# Fitting a nanobody to a plant OTU domain

A tyrosine on a helix, offering a ring to pack against and a hydroxyl for hydrogen bonding, marked this site on the OTU domain of Arabidopsis thaliana OVARIAN TUMOR DOMAIN-containing deubiquitinating enzyme 12. All structures and binding outcomes here were computer predictions, not measurements.

Target sequence: LCELKVSGDGNCQFRALSDQLYRSPEYHKQVRREVVKQLKECRSMYESYVPMKYKRYYKKMGKFGEWGDHITLQAAADRFAAKICLLTSFRDTCFIEIIPQYQAPKGVLWLSFWSEVHYNSLYDI

Starting nanobody: QLQLVESGGGLVQAGGSMRLSCAASRNIGGFTMGWHRQAPGKQRELVAKILISIRAYADSVKGRFTISRDNTKNTVYLQMNSLKVEDTAVYYCAAEDVQTKETYWGQGTQVTVSS

Computed backbone of the complex, before any changes:
């Protein structure tokens, strides 16, 4: 696998998703907006997993520069009908896959997750 | 306050398949559900876990085991394929509350893989 490194700022999850979805990290703002729309429109799918007031959470995630998390990854999988596969650098390397909850995946997005905070886009070679 | 009951364990030949089930006494939304195992003389280890539909696997079972959940039945499954003698262990269902971090355990079910 080959890794496309994206900027190590609070947008990296959305830049990596943008690159996988649209072959460019530059649409990360639109990806974030779509993810937040999913969180707003489908609250019952996520609310029990959010350890804070739900409206506060999705408003926070709508701010550019705010770091994405596992909940925004699930929302992305659901919104874009895509399976997301993460390769991690943890010891005993766990394979992580995120599957749309109510749709068959239409495609697969490949990301790496490094140092517990940074996401990059991955390509087959 | 959350009870977990495993079923589906038993004796199976190497190369075979088995499905474990874990029934929860109430709704499993807001929990990270998982399977752990403990072989004789070894420490309990994570096998697989699921949060929402995010699934993580130990490297030793990747590609052979699949975790899934059915929220309408409050049940989590572990499909185990291509079983090896090394998979012999007591398998425990676990639930971790995402807010409190309290963990609940089942009593375990024995899986024995013979060659």
């Amino acid at each position: 696998l080959c890794e496309l490194k994206v900027s190590g700022d609070g947008n990296c999850q959305f830049r990596a998703l943008s690159d996988q979805l649209y072959r460019s990290p530059e649409y990360h703002k639109q990806v974030r907006r779509e993810v937040v729309k999913q969180l707003k429109e489908c609250r019952s799918m996520y609310e029990s997993y959010v350890p804070m007031k739900y409206k506060r959470y999705y408003k926070k995630m709508g701010k550019f520069g705010e770091w994405g998390d596992h909940i925004t990854l699930q929302a992305a999988a659901d919104r874009f009908a895509a399976k997301i596969c993460l390769l991690t650098s943890f010891r005993d390397t766990c394979f992580i896959e995120i599957i749309p909850q109510y749709q068959a995946p239409k495609g697969v997005l490949w990301l790496s997750f490094w140092s517990e905070v940074h996401y990059n886009s991955l390509y087959d070679i | 306050q959350l009870q977990l009951v495993e079923s589906g364990g038993g004796l199976v030949q190497a190369g075979g398949s088995m499905r474990l089930s874990c029934a929860a006494s109430r709704n499993i939304g807001g929990f990270t559900m998982g399977w752990h195992r403990q072989a004789p003389g070894k420490q309990r280890e994570l096998v697989a876990k699921i949060l929402i539909s995010i699934r993580a696997y130990a490297d030793s079972v990747k590609g052979r085991f699949t975790i899934s959940r059915d929220n309408t039945k409050n049940t989590v499954y572990l499909q185990m394929n291509s079983l090896k003698v090394e998979d012999t262990a007591v398998y425990y269902c676990a639930a971790e509350d995402v807010q409190t971090k309290e963990t609940y355990w089942g009593q375990g079910t024995q899986v024995t893989v013979s060659s």

Numbering ran sequentially along each chain, without an antibody scheme. At the start, binder Leu51, Ile52 and Val98 lay against that tyrosine, target Tyr49. In the binder's CDR2, Ser53, Arg55 and Tyr57 paired backbone to backbone with target Ile99, Glu97 and Phe95. Each round mutated the best design so far, the incumbent.

## Round 1

Applied to the starting design, Ile52Met + Arg55Leu + Gln99His was predicted to favor binding, and became the incumbent. Binder Met52 kept target Tyr49 and Gln74 while trading Gln101 for the hydrophobic Ile71. Binder Leu55 preserved the arginine's contacts, and in CDR3, His99 added packing with target Val50 and a hydrogen bond to the Ser48 backbone. No mutation could be credited alone.

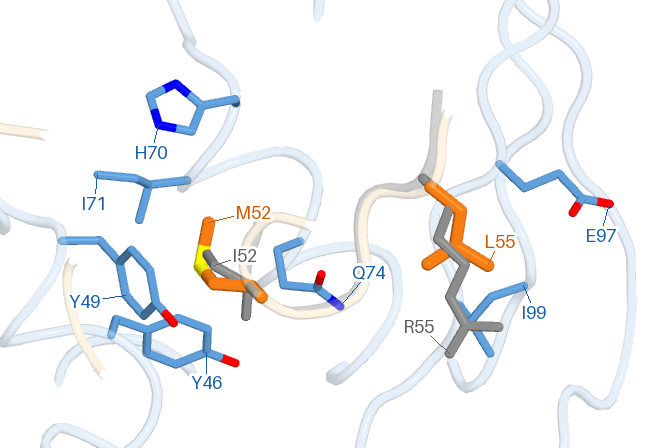
Ile52Met and Arg55Leu near target Tyr49, Ile71 and Ile99, with old side chains gray, new ones orange and target residues blue. Here and below, any dashes link polar atoms that lie close in one sampled model; the discussion ignores those that don't recur across predictions.

## Round 2

Gly30Leu + Ala56Gly drew the verdict of a large predicted loss. In CDR1, Gly30 had bonded through its backbone to target Ser48, while binder Ala56 had only grazed target Phe95 and Ile96. The mutant could not be placed reliably, leaving no new contacts to interpret.

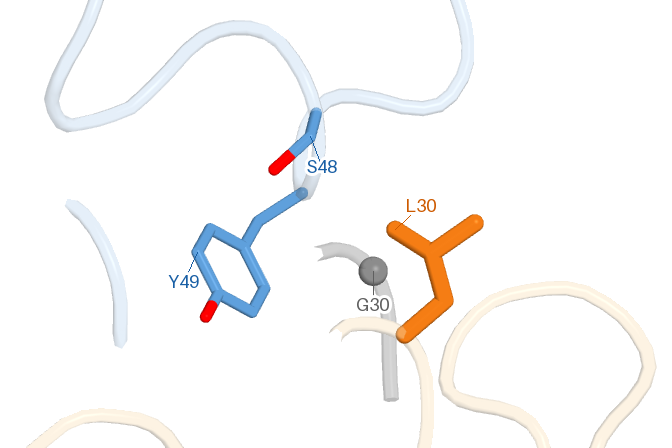
Gly30Leu beside target Ser48 and Tyr49.

## Round 3

When Gly30Leu + Leu51Met + Ala56Gly was modeled, the complex was greatly destabilized, with no trustworthy arrangement. Binder Leu51 had rested on target Tyr49 and His70, but the other two mutations had already failed together, so little was learned about methionine.

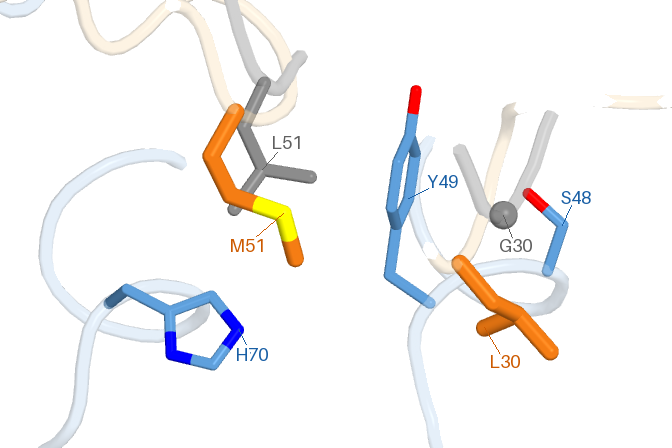
Leu51Met and Gly30Leu with target Ser48, Tyr49 and His70.

## Round 4

The Gly30Thr + Met52Ile + Ser53Gly variant was predicted to be a badly impaired binder. Its Thr30 touched target Ser48 without the backbone bond, its Ile52 exchanged target Ile71 for Gln101, and its Gly53 stopped packing against target Ile99. Reduced hydrophobic contact may have contributed.

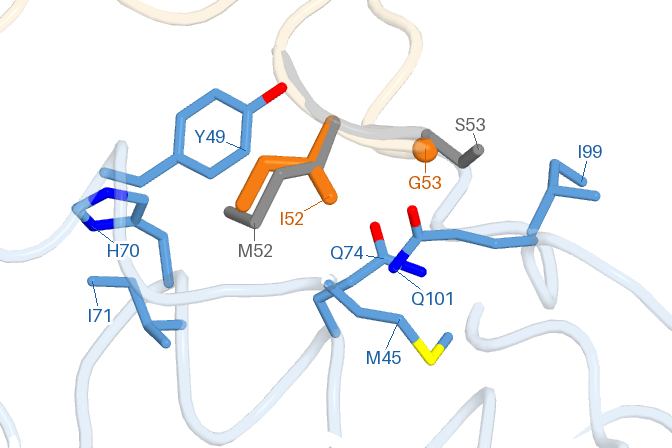
Met52Ile and Ser53Gly near target Ile71, Gln74, Ile99 and Gln101.

## Round 5

With Gly29His + Gly30Asp + Ser53Ala, predicted binding suffered. Binder His29 gained hydrogen bonds to target Ser48 and Tyr49, and binder Asp30 also bonded to Ser48. These apparently did not offset packing lost between binder Leu51, Val98 and His99 and target His70, Tyr49 and Pro51, respectively.

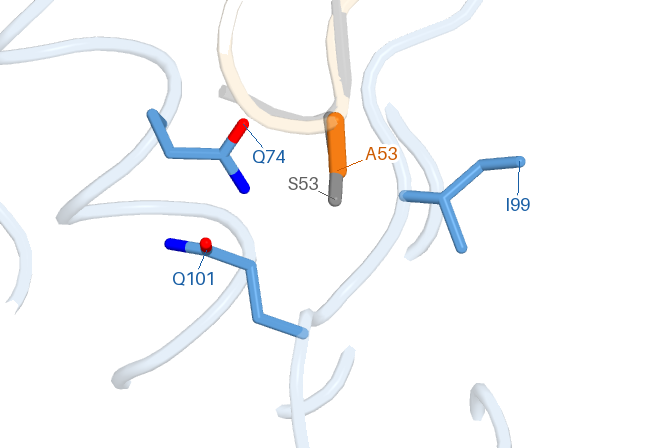
Ser53Ala with target Gln74, Ile99 and Gln101.

## Round 6

After Phe31Val + Ser53Thr + Ile54Tyr, computed binding went down sharply, and no dependable pose emerged. Binder Ile54 had nestled against target His70 and Ile98, where a tyrosine ring may have been too bulky, though its effect was not isolated.

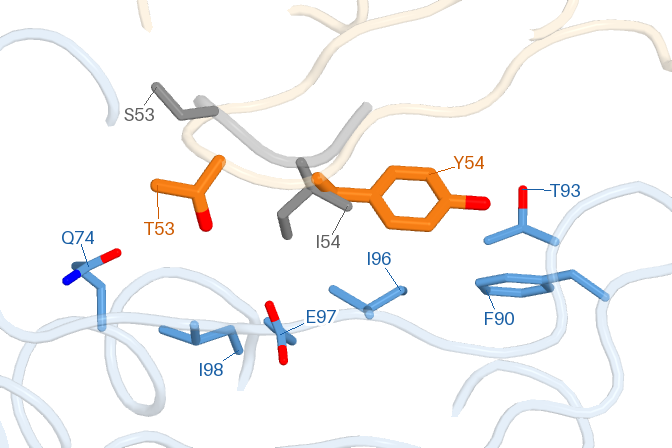
Ile54Tyr and Ser53Thr near target Gln74, Ile96 and Ile98, with the old binder laid onto the new pose.

## Round 7

Applied to the incumbent, Gly29Phe + Ser53Thr + Val98Ser was predicted to be roughly binding-neutral and was not kept. Binder Thr53 added hydrogen bonds to target Gln74 and the Ile99 backbone, but binder Gly30 and His99 lost theirs to target Ser48, perhaps canceling the benefit. Threonine thus seemed an unlikely sole cause of the previous failure.

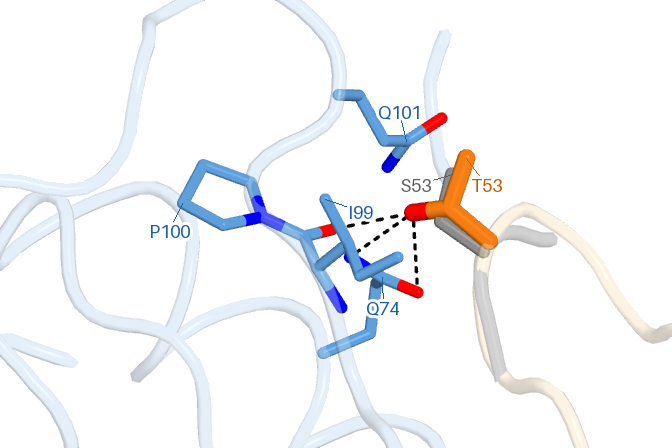
Ser53Thr beside target Gln74, Ile99, Pro100 and Gln101.

## Round 8

For Gly29Thr + Gly30His + Ser53Gln, the computed verdict was a loss. Binder Thr29 engaged target Tyr49, but binder Arg69 and Val98 let go of it, and binder His30 lacked the backbone bond to target Ser48. The reach of binder Gln53 to target Gln101 apparently did not compensate.

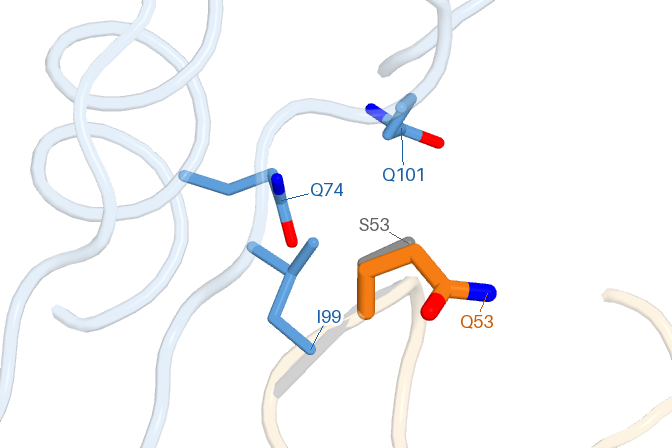
Ser53Gln with target Gln74, Ile99 and Gln101.

## Round 9

When Gly29Ile + Gly30Leu + Met52Ile was modeled, the complex was severely destabilized. The replaced residues had faced target Ser48, Tyr49, Ile71 and Gln74, but the new placement was too uncertain to explain the result.

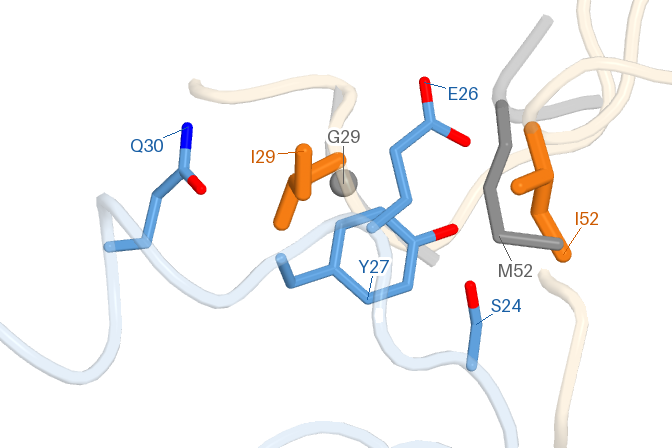
Met52Ile and Gly29Ile near target Ser24, Glu26 and Tyr27, with the old binder laid onto the new pose.

## Round 10

The Gly29Lys + Gly30Leu + Ala56Gly variant was predicted to be a slightly improved binder and became the incumbent. Where glycine had made only glancing contact, binder Lys29 lay against target Tyr49 and bonded to it through the backbone. Binder Leu30 covered target Ser48 and Tyr49, and framework Leu46 met target Asp92 and Thr93, although binder Leu51 lost target His70 and binder Met52 lost target Ile71.

Only Lys29 separated this design from round 2, so lysine rescued that pair of mutations, possibly because its long aliphatic stem suited the aromatic ring.

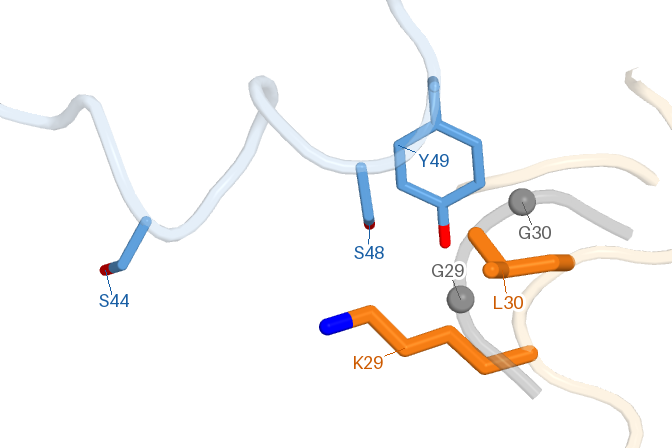
Gly29Lys and Gly30Leu beside target Ser44, Ser48 and Tyr49.

## Round 11

With Leu30Tyr + Ser53Lys + Gly56Phe, modeled binding suffered. Binder Tyr30 bonded to target Ser48, and binder Phe56 leaned on target Thr93 and Ile96. However, binder positions 29 and 30 both stopped packing against target Tyr49, which may have cost more.

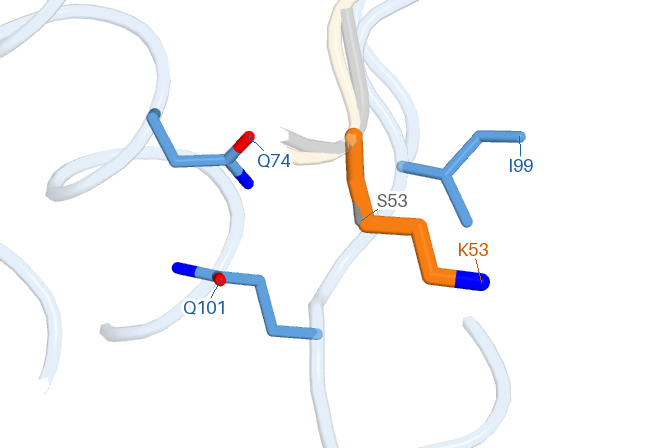
Ser53Lys with target Gln74, Ile99 and Gln101.

## Round 12

After Leu51Met + Asp97His, predicted binding went up slightly, and both were carried forward. Binder Met51 held target Tyr49 and regained His70, plausibly through its longer, flexible chain, while binder His99 recovered target Pro51. Binder His97 made no lasting target contact, but an indirect contribution remained possible.

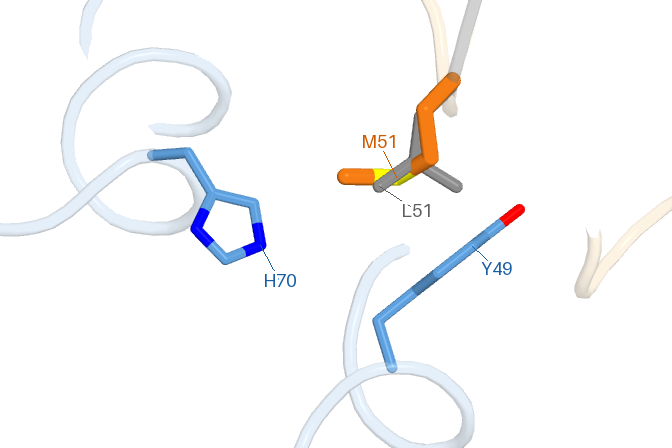
Leu51Met beside target Tyr49 and His70.

## Round 13

Applied to the new incumbent, Leu30His + His99Trp was predicted to disfavor binding strongly. Binder Trp99 lost the hydrogen bond to the target's Ser48 backbone, although binder His30 supplied one. As in round 11, binder positions 29 and 30 no longer packed against target Tyr49, a plausible shared cause.

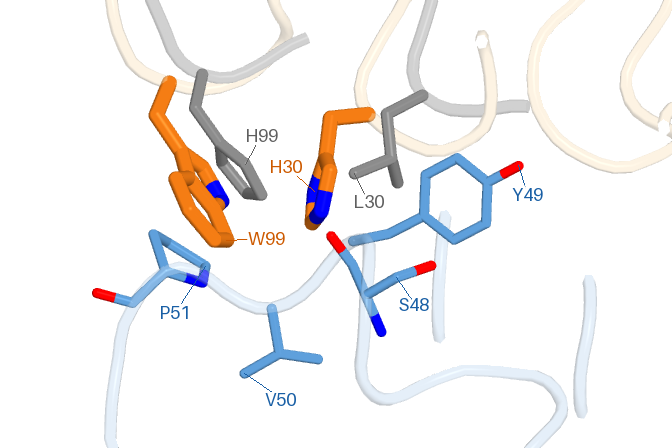
His99Trp and Leu30His with target Ser48, Tyr49, Val50 and Pro51.

## Round 14

The verdict on Leu30Met + Ser53Trp + Ala58Asn was a predicted loss. The new residues kept their predecessors' contacts, and binder Trp53 also reached target Gln101. Its bulk may have disturbed binder Leu55, which came away from target Ile99, while binder Leu46 lost target Thr93.

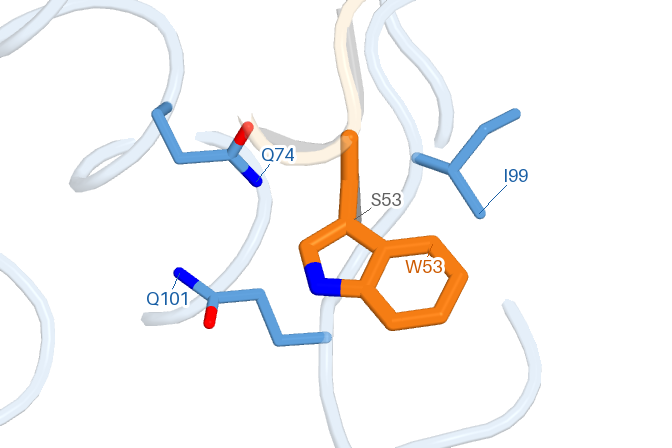
Ser53Trp beside target Gln74, Ile99 and Gln101.

## Round 15

When Lys29Phe + Ser53Asp + Ile54His was modeled, the complex was heavily destabilized and had no credible pose. Removing the lysine that met target Tyr49, or placing polar groups by target Ile98 and Ile99, could each have been responsible.

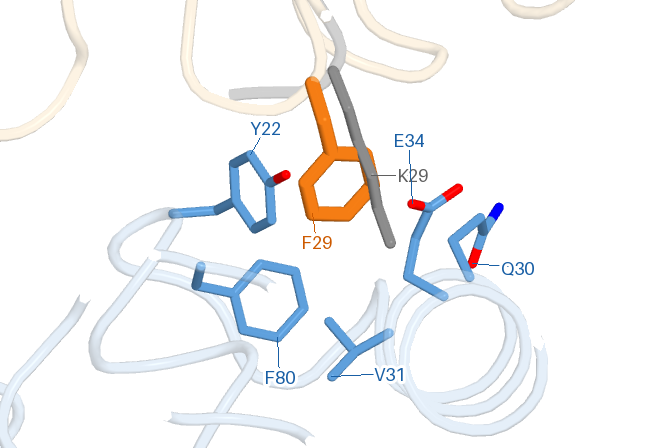
Lys29Phe near target Tyr22, Val31 and Phe80, with the old binder laid onto the new pose.

## What the predictions favored

The best design came from round 12 and was predicted to bind far better than the start. It carried Gly29Lys + Gly30Leu + Leu51Met + Ile52Met + Arg55Leu + Ala56Gly + Asp97His + Gln99His.

Final nanobody: QLQLVESGGGLVQAGGSMRLSCAASRNIKLFTMGWHRQAPGKQRELVAKIMMSILGYADSVKGRFTISRDNTKNTVYLQMNSLKVEDTAVYYCAAEHVHTKETYWGQGTQVTVSS

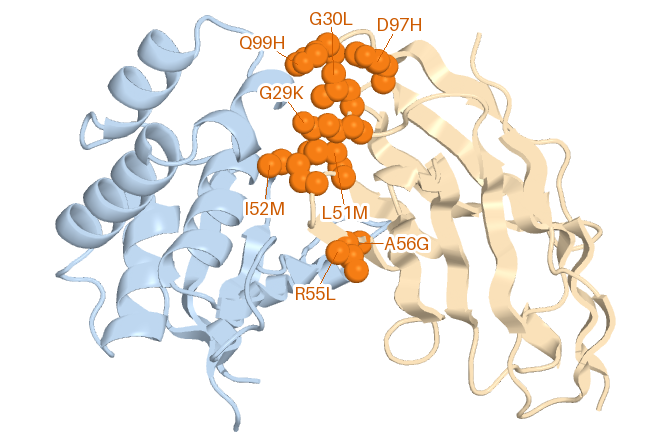
The final complex, with the target pale blue, the binder pale orange and side chains differing from the start as orange spheres.

The predictions favored surrounding target Tyr49 with aliphatic chains: binder Lys29, Leu30, Met51 and Met52. Leu30 succeeded only alongside Lys29. Nearby, binder His99 combined packing against target Pro51 with a bond to the Ser48 backbone.

Along the target's strand, they favored backbone pairing through binder positions 53, 55 and 57, with a small serine or threonine at 53 and hydrophobic Ile54 against target His70 and Ile98.

They disfavored designs with rings at binder position 54, polar residues at 30 or bulky ones at 53, although these always came with other mutations. Extra hydrogen bonds repeatedly failed to improve predicted binding when packing around target Tyr49 was lost.